# Antibody variants against phosphoribosyl-AMP cyclohydrolase

Our target is bacterial phosphoribosyl-AMP cyclohydrolase: MSFIDQLKFNADGLIPAIVQEQATGRVLMMAWMNRASLEKTVETGKTWFWSRSRQKFWMKGESSGHVQVIKDLAFDCDGDTLLIQVEQTGAACHEGYQSCFFRSVGAGGDEPKVTEPRLEDPDAIYGKKS

Our starting antibody Fv, numbered sequentially along each chain, is: VH: QVQLQESGPGLVKPSETLSLTCTVSGFPVSKYDNHWVRQAPGKGLEWLGVIAVGGQTQYNTPFTSRLTISVDTSKNQFSLKLSSVTAADTAVYYCARSDSLSFDHWGQGTLVTVSS VL: EIVLTQSPDFQSVTPKEKVTITCRASQSVLFFLHWYQQKPDQSPKLLIKHASKLESGIPSRFSGSGSGTDFTLTINSLEAEDAATYYCQQSFEEPWTFGQGTKLEIK

This is the structural model for those sequences.
């Protein structure tokens, strides 16, 4: 029985995956996997997610080249959340930041502040579209 | 040991609904993605669709309006219904489990003939 | 939809010869390409998964190679029991698709 049999997917057949840069400990993003996208992740050594809105698999960075190479794959004590340590090429966020969590409201829920520099111009990463 | 077994009527009249059940043993039906594949006499294999962990379904494009795949976890079964059948739907129907993105276990197959 | 085209459609072969079957995908499937054997009146049987990984219990005379769009199944020393139809199948994207099949017969 593979480790996947120990996981608890939710009622939509999904499990959340927290993606962390191994070298720094920075949490880069969270996205959803179904069983098949997790199997693709394991087989390729790169993160594959399931898009709920598009009903399609996607490999992180397949358009931009900003792939996430798996360095470790773990799951939590309840088996309902994945923690994936990666080596990230370029920005994880489509807005050009290292992390998708680039806005902070502080402990009091204050006005959002951008807390890190933009690494790359989104227009340069994804090109122009009408 | 993993086993899959198709069951259902071998003869279906045109315009009616083809209904098949796959009974699985050796694994919980809810823990794997389970598929239907068919093969017309003398022809190749055609993927029909999948019912994935969590009950989500995906169907091959020509079948999206006629095909329903469902699961019954209490009976360890998953099922196929194909409505409005014609002679073109005559085939051997297989249920299959996927693991590591390939079909590692198949049922024996059941011939369904669509005829008046 | 990804179309898989096998070559040849049919081949008559002599025992102990090397047999090569190809599968070409209409777009890259990376290594998500699998090979099945189907004997008359039987279910398909998985031979090779992920282009080159031999399934447990399959004789070592079977091997697979390729990535992207071009894949090959090789039978290094054909035995009479290898007379069957062989299918490639991709699981890179849904709908999952099969090649049209390659039938091998013994001369």
């Amino acid at each position: 029985m593979s480790f996947i049999d120990q996981l608890k997917f939710n009622a939509d057949g999904l499990i959340p995956a927290i993606v962390q840069e191994q070298a720094t400990g920075r949490v880069l993003m969270m996205a959803w996997m179904n069983r098949a996208s997790l199997e693709k992740t394991v087989e390729t050594g790169k993160t594959w997610f399931w898009s709920r809105s598009r009903q399609k698999f996607w490999m992180k960075g397949e358009s931009s080249g900003h792939v996430q190479v798996i360095k470790d794959l773990a799951f939590d004590c309840d088996g309902d959340t994945l923690l994936i340590q990666v080596e990230q090429t370029g920005a994880a966020c489509h807005e050009g930041y290292q992390s998708c969590f680039f806005r902070s409201v502080g402990a009091g829920g204050d006005e959002p502040k951008v807390t890190e520099p933009r690494l790359e111009d989104p227009d340069a990463i994804y090109g122009k579209k009408s | 040991q993993v086993q899959l077994q198709e069951s259902g009527p071998g003869l279906v009249k045109p315009s009616e609904t083809l209904s098949l059940t796959c009974t699985v043993s050796g694994f919980p039906v809810s823990k794997y993605d389970n598929h239907w594949v068919r093969q017309a006499p003398g022809k190749g294999l055609e993927w029909l669709g999948v019912i994935a962990v969590g009950g989500q379904t995906q169907y091959n494009t020509p079948f999206t309006s006629r095909l329903t795949i469902s699961v019954d976890t209490s009976k360890n079964q998953f099922s196929l219904k194909l409505s409005s059948v014609t002679a073109a739907d005559t085939a051997v129907y297989y249920c299959a489990r996927s693991d590591s993105l390939s079909f590692d276990h198949w049922g024996q197959g059941t011939l369904v003939t669509v005829s008046s | 939809e990804i179309v898989l085209t096998q070559s040849p459609d049919f081949q008559s072969v002599t025992p102990k010869e090397k047999v090569t079957i190809t599968c070409r995908a209409s777009q890259s499937v990376l290594f998500f390409l699998h090979w099945y054997q189907q004997k008359p009146d039987q279910s398909p049987k998985l031979l090779i998964k992920h282009a080159s990984k031999l399934e447990s219990g399959i004789p070592s005379r079977f091997s697979g190679s390729g990535s992207g769009t071009d894949f090959t199944l090789t039978i290094n020393s054909l035995e009479a029991e290898d007379a069957a139809t062989y299918y490639c199948q991709q699981s890179f994207e849904e709908p999952w698709t099969f090649g049209q099949g390659t039938k091998l017969e013994i001369k």

Every structure and binding outcome here comes from prediction, and nothing has been measured.

1. Applied to this binder, light-chain H50R is predicted to be highly detrimental to binding. In the starting design, our first parent, light-chain His50 rests against target Glu43 and hydrogen-bonds to it. Arginine sounds like a natural partner for glutamate, yet this candidate has no reliable pose on the target. Perhaps the longer side chain cannot fit where the ring does. We keep the parent.

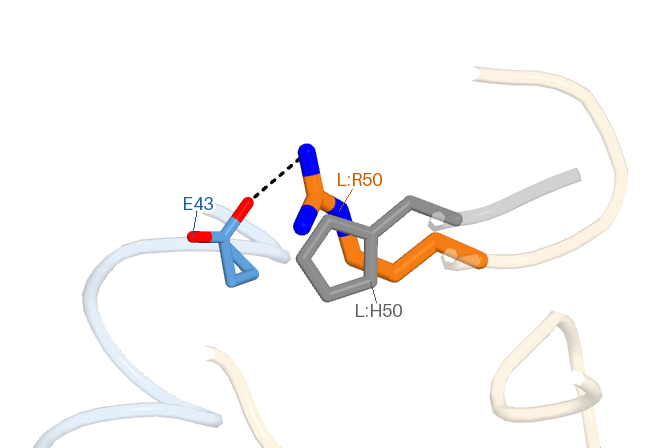
Light-chain H50R is shown beside target Glu43, with the old side chain gray, the new one orange and the target residue blue. The close-ups each come from a single predicted structure, whose polar contacts are dashed; the text counts only contacts that most of the models share.

2. With heavy-chain G54Q introduced, predicted affinity falls sharply. Gly54, in the binder's CDR-H2, just grazes target Asn10, Ala11 and Gly13. With glutamine there, the antibody cannot be placed with confidence, which suggests little room beside this target loop. The glycine stays.

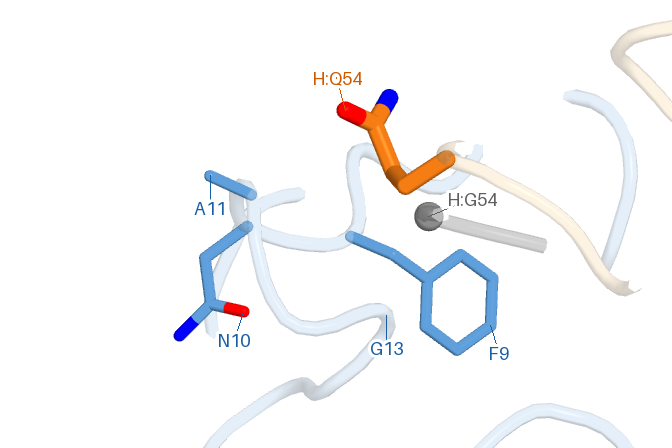
Heavy-chain G54Q is shown with target Phe9, Asn10, Ala11 and Gly13.

3. All told, the heavy-chain G55A candidate is predicted to bind more strongly. Neither glycine nor alanine at this CDR-H2 position keeps a steady hold on the target, so contacts do not explain the gain. Alanine restricts the backbone more than glycine does and may steady the loop. This candidate becomes the parent.

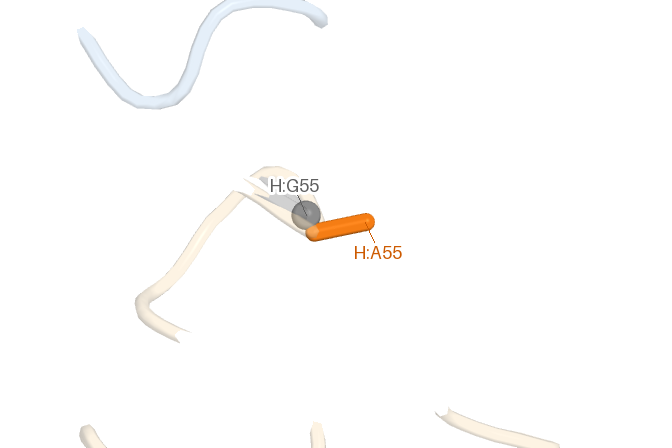
Heavy-chain G55A is shown with no target residue near enough to draw.

4. Adding heavy-chain S100I and light-chain F31Y is expected to make binding much weaker. In the parent, heavy-chain Ser100 in CDR-H3 makes a backbone hydrogen bond to target Glu39, while light-chain Phe31 in CDR-L1 lies against target Glu43 and Thr44. The candidate yields no trustworthy complex. Either the branched isoleucine or the added hydroxyl could be responsible, and we take neither forward.

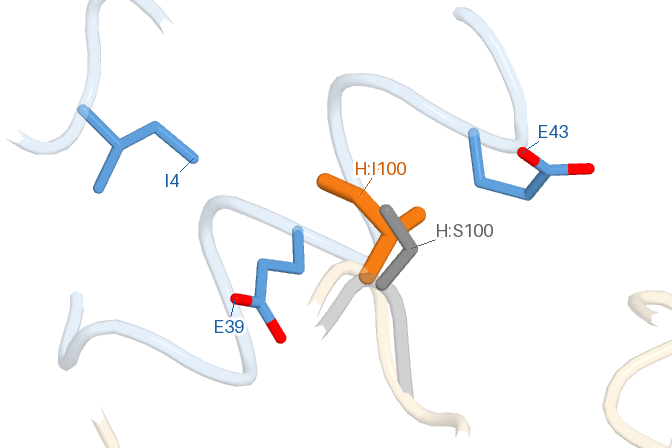
Heavy-chain S100I is shown with target Ile4, Glu39 and Glu43.

5. Binding after light-chain L30F and K53N is predicted to be far weaker. The parent's Leu30, in CDR-L1, leans on target Trp48, and its Lys53, in CDR-L2, forms a salt bridge with target Glu43. Asparagine cannot supply that charge, and phenylalanine may crowd the tryptophan. With both changed and the pose uncertain, we cannot separate these explanations. The parent stands.

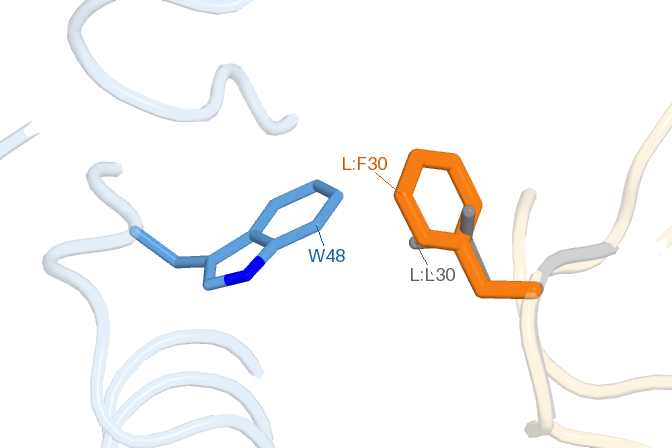
Light-chain L30F is shown beside target Trp48.

6. Applied together, heavy-chain V53I and G54A are predicted to be roughly neutral for binding. Heavy-chain Ile53 keeps valine's contacts with target Phe9 and Arg35 and also reaches Gly13. Heavy-chain Ala54 settles against target Ala11, which glycine only brushes. CDR-H2 seems to tolerate these small additions, but the extra contact brings no clear benefit, so we keep the parent.

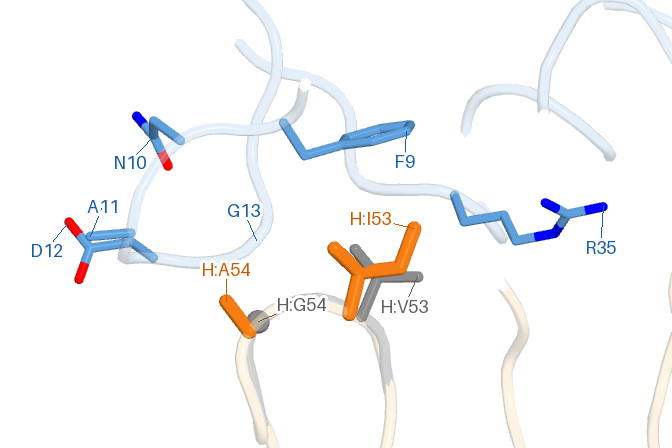
Heavy-chain V53I and G54A are shown with target Phe9 through Gly13 and Arg35.

7. With heavy-chain L101W introduced, computed affinity drops steeply. Leu101, in the binder's CDR-H3, nestles against Ala36, Glu39 and Lys40 on a target helix, where even charged side chains offer hydrocarbon stems to pack against. Tryptophan leaves no dependable pose, plausibly because its rigid rings are too large for that spot. Leucine stays.

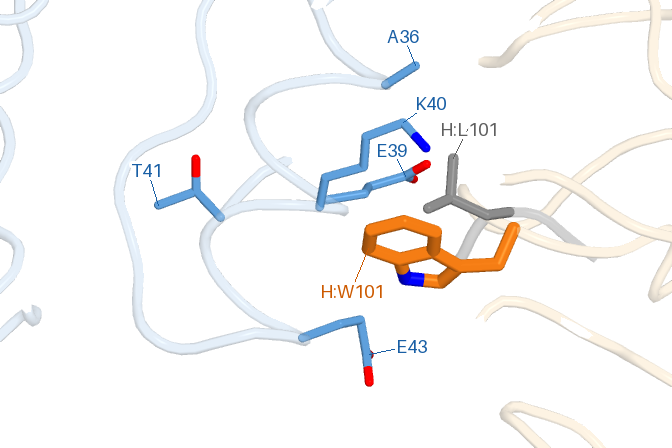
Heavy-chain L101W is laid onto the parent's pose beside target Ala36, Glu39, Lys40, Thr41 and Glu43.

8. The candidate with heavy-chain K31I and G54I is predicted to bind much more weakly. The parent's Lys31, in CDR-H1, hydrogen-bonds to the backbone of target Asp5 and Leu7, and through its own backbone to target Arg35. Heavy-chain Gly54 skims target Ala11 and Gly13. No convincing complex emerges after the mutations. An isoleucine side chain cannot hydrogen-bond at 31, and at 54 it may be too bulky, as glutamine seems to be. Either could matter, and both are dropped.

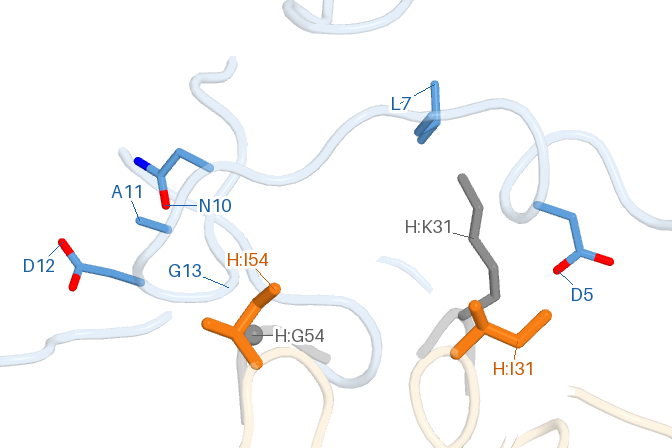
Heavy-chain K31I and G54I are shown with target Asp5, Leu7 and Asn10 through Gly13.

9. Adding light-chain E94Y is expected to make binding tighter. Glu94, in the binder's CDR-L3, has no lasting contact with the target, whereas tyrosine lies against target Trp50 and Phe57. These aromatic strand residues probably suit another ring better than a carboxylate. This candidate becomes the parent, carrying heavy-chain G55A with it.

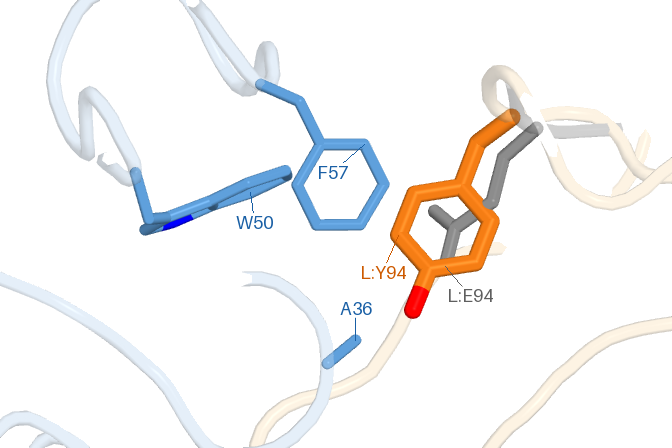
Light-chain E94Y is shown with target Ala36, Trp50 and Phe57.

10. Modelled binding after heavy-chain Q56G is much weaker. The parent's Gln56, in CDR-H2, rests on target Asp12, and with glycine the antibody has no well-defined placement. Removing the side chain takes away that packing and may also loosen the loop. We keep the glutamine.

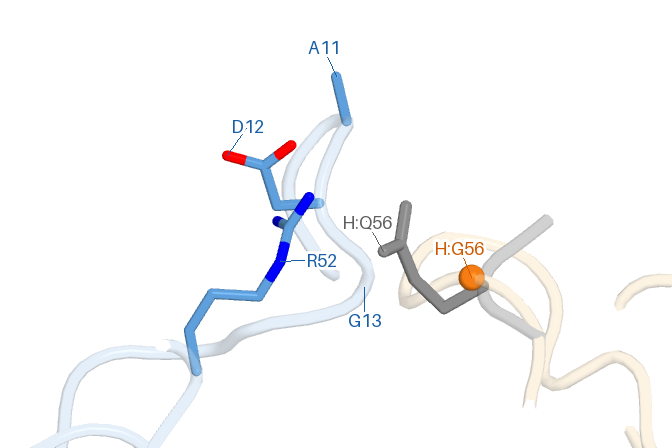
Heavy-chain Q56G is laid onto the parent's pose beside target Ala11, Asp12, Gly13 and Arg52.

11. Applied to the parent, heavy-chain S30G and light-chain F31Q are predicted to benefit binding. Heavy-chain position 30, in CDR-H1, makes no consistent contact before or after. Light-chain Phe31 presses on target Glu43 and Thr44, which glutamine only grazes. A polar side chain may suit that polar surface, or glycine may relax CDR-H1, but the contacts offer no clear explanation. Both mutations enter the new parent.

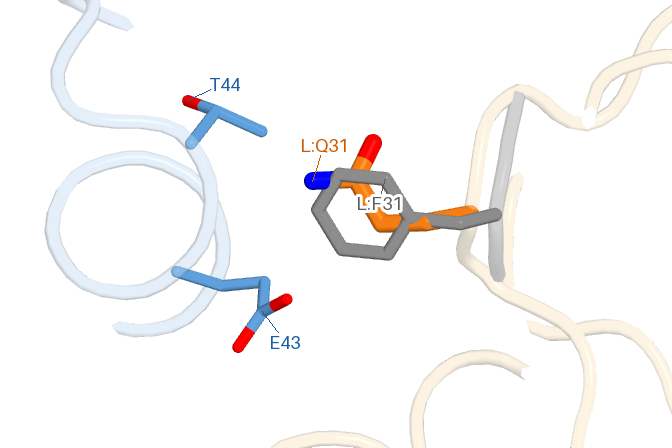
Light-chain F31Q is shown with target Glu43 and Thr44.

12. With light-chain H50K introduced, predicted affinity falls. Lysine keeps histidine's packing against target Glu43 and adds a salt bridge, and light-chain Gln31 gains a hydrogen bond to the same glutamate. Elsewhere, though, heavy-chain Lys31 loses its hydrogen bond to the backbone of target Asp5, and heavy-chain Leu101 loses its backbone bond to target Glu39. As with arginine, a long cationic side chain may disturb the wider fit. Histidine stays.

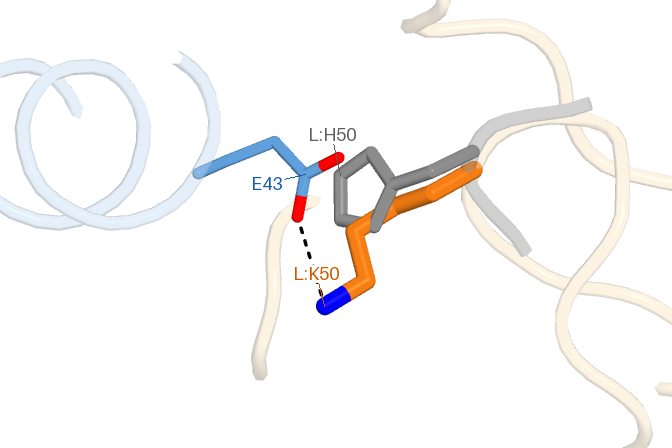
Light-chain H50K is shown beside target Glu43.

13. All told, the heavy-chain Y32Q candidate is predicted to bind about as well as the parent. Glutamine at this CDR-H1 position preserves tyrosine's hydrogen bond to target Asp5 and its packing against target Arg35, giving up only the packing on Asp5. The ring therefore seems dispensable, but with no clear gain the parent stands.

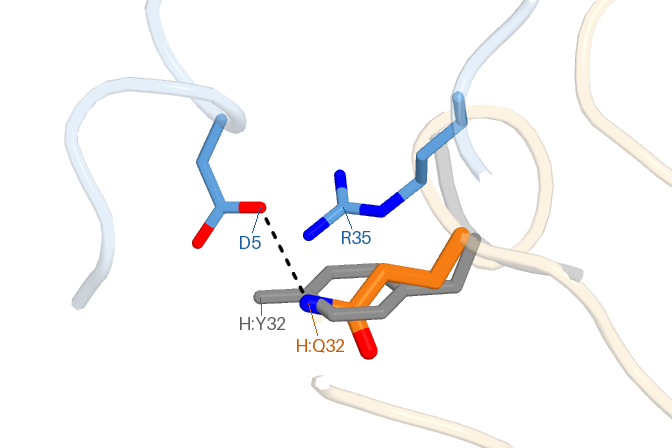
Heavy-chain Y32Q is shown with target Asp5 and Arg35.

14. Adding heavy-chain Q56Y and light-chain Q31H is expected to weaken binding. Heavy-chain Tyr56 lies against target Trp50, leaving behind glutamine's contact with target Asp12. Light-chain His31 loses even the faint touch on target Glu43 and Thr44, while heavy-chain Asp33 now packs against target Arg35. A cost for leaving Asp12 would agree with heavy-chain Q56G, although this pair does not isolate it. We keep neither mutation.

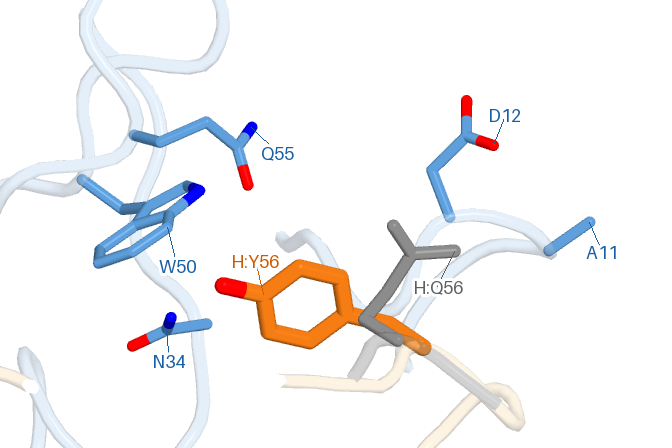
Heavy-chain Q56Y is shown with target Ala11, Asp12, Asn34, Trp50 and Gln55.

15. Binding after heavy-chain D33I and light-chain F32D is predicted to be far weaker. In CDR-H1, isoleucine sits against target Arg35 and Ala36, which aspartate hardly reaches, and heavy-chain Val53 picks up target Gly13. In CDR-L1, Phe32 spans target Lys40, Glu43, Thr44 and Trp48, and aspartate trades all that for a salt bridge to Lys40. Heavy-chain Ser100 and Leu101 also lose their backbone bonds to target Glu39. These losses may outweigh the gains, though either mutation could contribute. The parent stays.

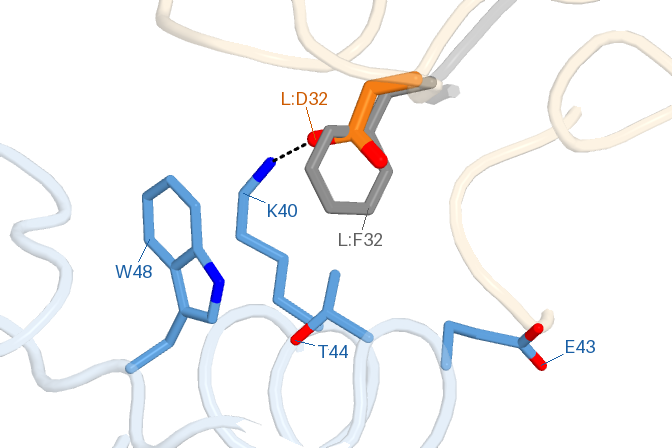
Light-chain F32D is shown with target Lys40, Glu43, Thr44 and Trp48.

16. Applied together, heavy-chain S100G and light-chain F32T are predicted to be very harmful to binding. Heavy-chain Gly100 keeps the backbone bond to target Glu39 and adds one to Lys40, but light-chain Thr32 only brushes target Lys40 and Trp48, where phenylalanine packs broadly. The antibody seems to shift. Heavy-chain Leu101 exchanges target Ala36 for Glu43 and loses its backbone bond to Glu39, while light-chain Leu30 and Phe92 reach target Met59 and Glu62, respectively. The salt bridge from heavy-chain Asp99 to target Arg35 breaks. A missing ring or a looser CDR-H3 could lie behind this, and we retain the parent.

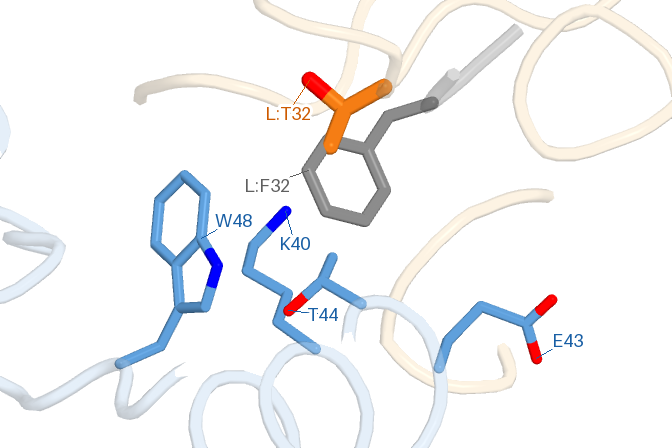
Light-chain F32T is shown with target Lys40, Glu43, Thr44 and Trp48.

17. With heavy-chain D33V and Q58T introduced, predicted affinity falls a long way. Valine packs against target Arg35, which aspartate only grazes. The shorter threonine, in CDR-H2, loses glutamine's hydrogen bond to target Gln55, and heavy-chain Leu101 again loses its backbone bond to target Glu39. The cost may come from the shorter reach at 58, the lost charge at 33, or both. Neither mutation is kept.

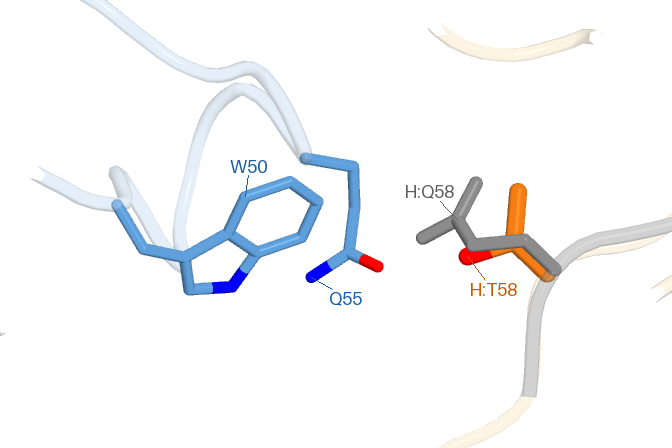
Heavy-chain Q58T is shown with target Trp50 and Gln55.

The best design overall is candidate 11, which carries heavy-chain S30G and G55A with light-chain F31Q and E94Y. Its interface is modelled with confidence, and its predicted binding is far better than that of the starting antibody.

Its sequence is: VH: QVQLQESGPGLVKPSETLSLTCTVSGFPVGKYDNHWVRQAPGKGLEWLGVIAVGAQTQYNTPFTSRLTISVDTSKNQFSLKLSSVTAADTAVYYCARSDSLSFDHWGQGTLVTVSS VL: EIVLTQSPDFQSVTPKEKVTITCRASQSVLQFLHWYQQKPDQSPKLLIKHASKLESGIPSRFSGSGSGTDFTLTINSLEAEDAATYYCQQSFEYPWTFGQGTKLEIK

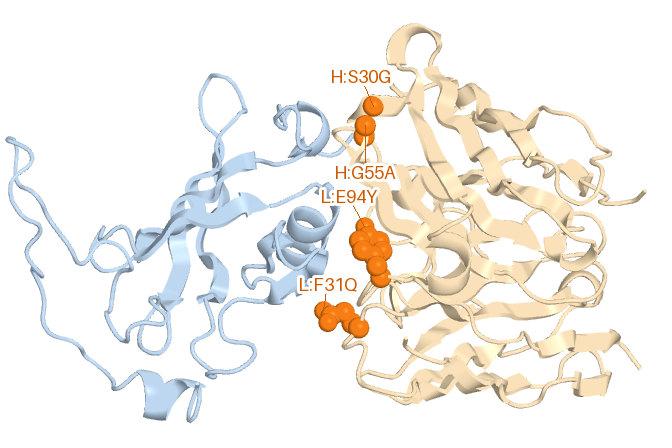
The whole final complex is shown with the target pale blue, the binder pale orange and the side chains that differ from the start as orange spheres.

So what does this target want from a binder? Along its helix from Arg35 to Thr44, the predictions favor a medium-sized aliphatic side chain at heavy-chain 101, a compact histidine at light-chain 50 and, judging from paired mutations, an aromatic ring at light-chain 32. The best design also keeps salt bridges from heavy-chain Asp99 to target Arg35 and from light-chain Lys53 to target Glu43, with backbone hydrogen bonds from CDR-H3 to target Glu39 and from CDR-L3 to target Lys40.

On the target's strands, the predictions favor tyrosine at light-chain 94 against Trp50 and Phe57, with light-chain Leu30 retained on Trp48 and heavy-chain Gln58 reaching Gln55. Beside the target's loop from Phe9 to Gly13, they favor valine or isoleucine at heavy-chain 53, a very small residue at 54, alanine at 55 and glutamine at 56. Heavy-chain Lys31 and Tyr32 supply hydrogen bonds to target Asp5, and glutamine serves about as well at 32.

The predictions argue against bulk at heavy-chain 54 and 101, long cationic side chains at light-chain 50 and glycine at heavy-chain 56. Less certainly, they disfavor small polar residues at light-chain 32 and branched hydrophobic ones at heavy-chain 33. More generally, they favor preserving the whole fit, since candidates that gain a local contact while losing backbone bonds to target Glu39 consistently fare worse.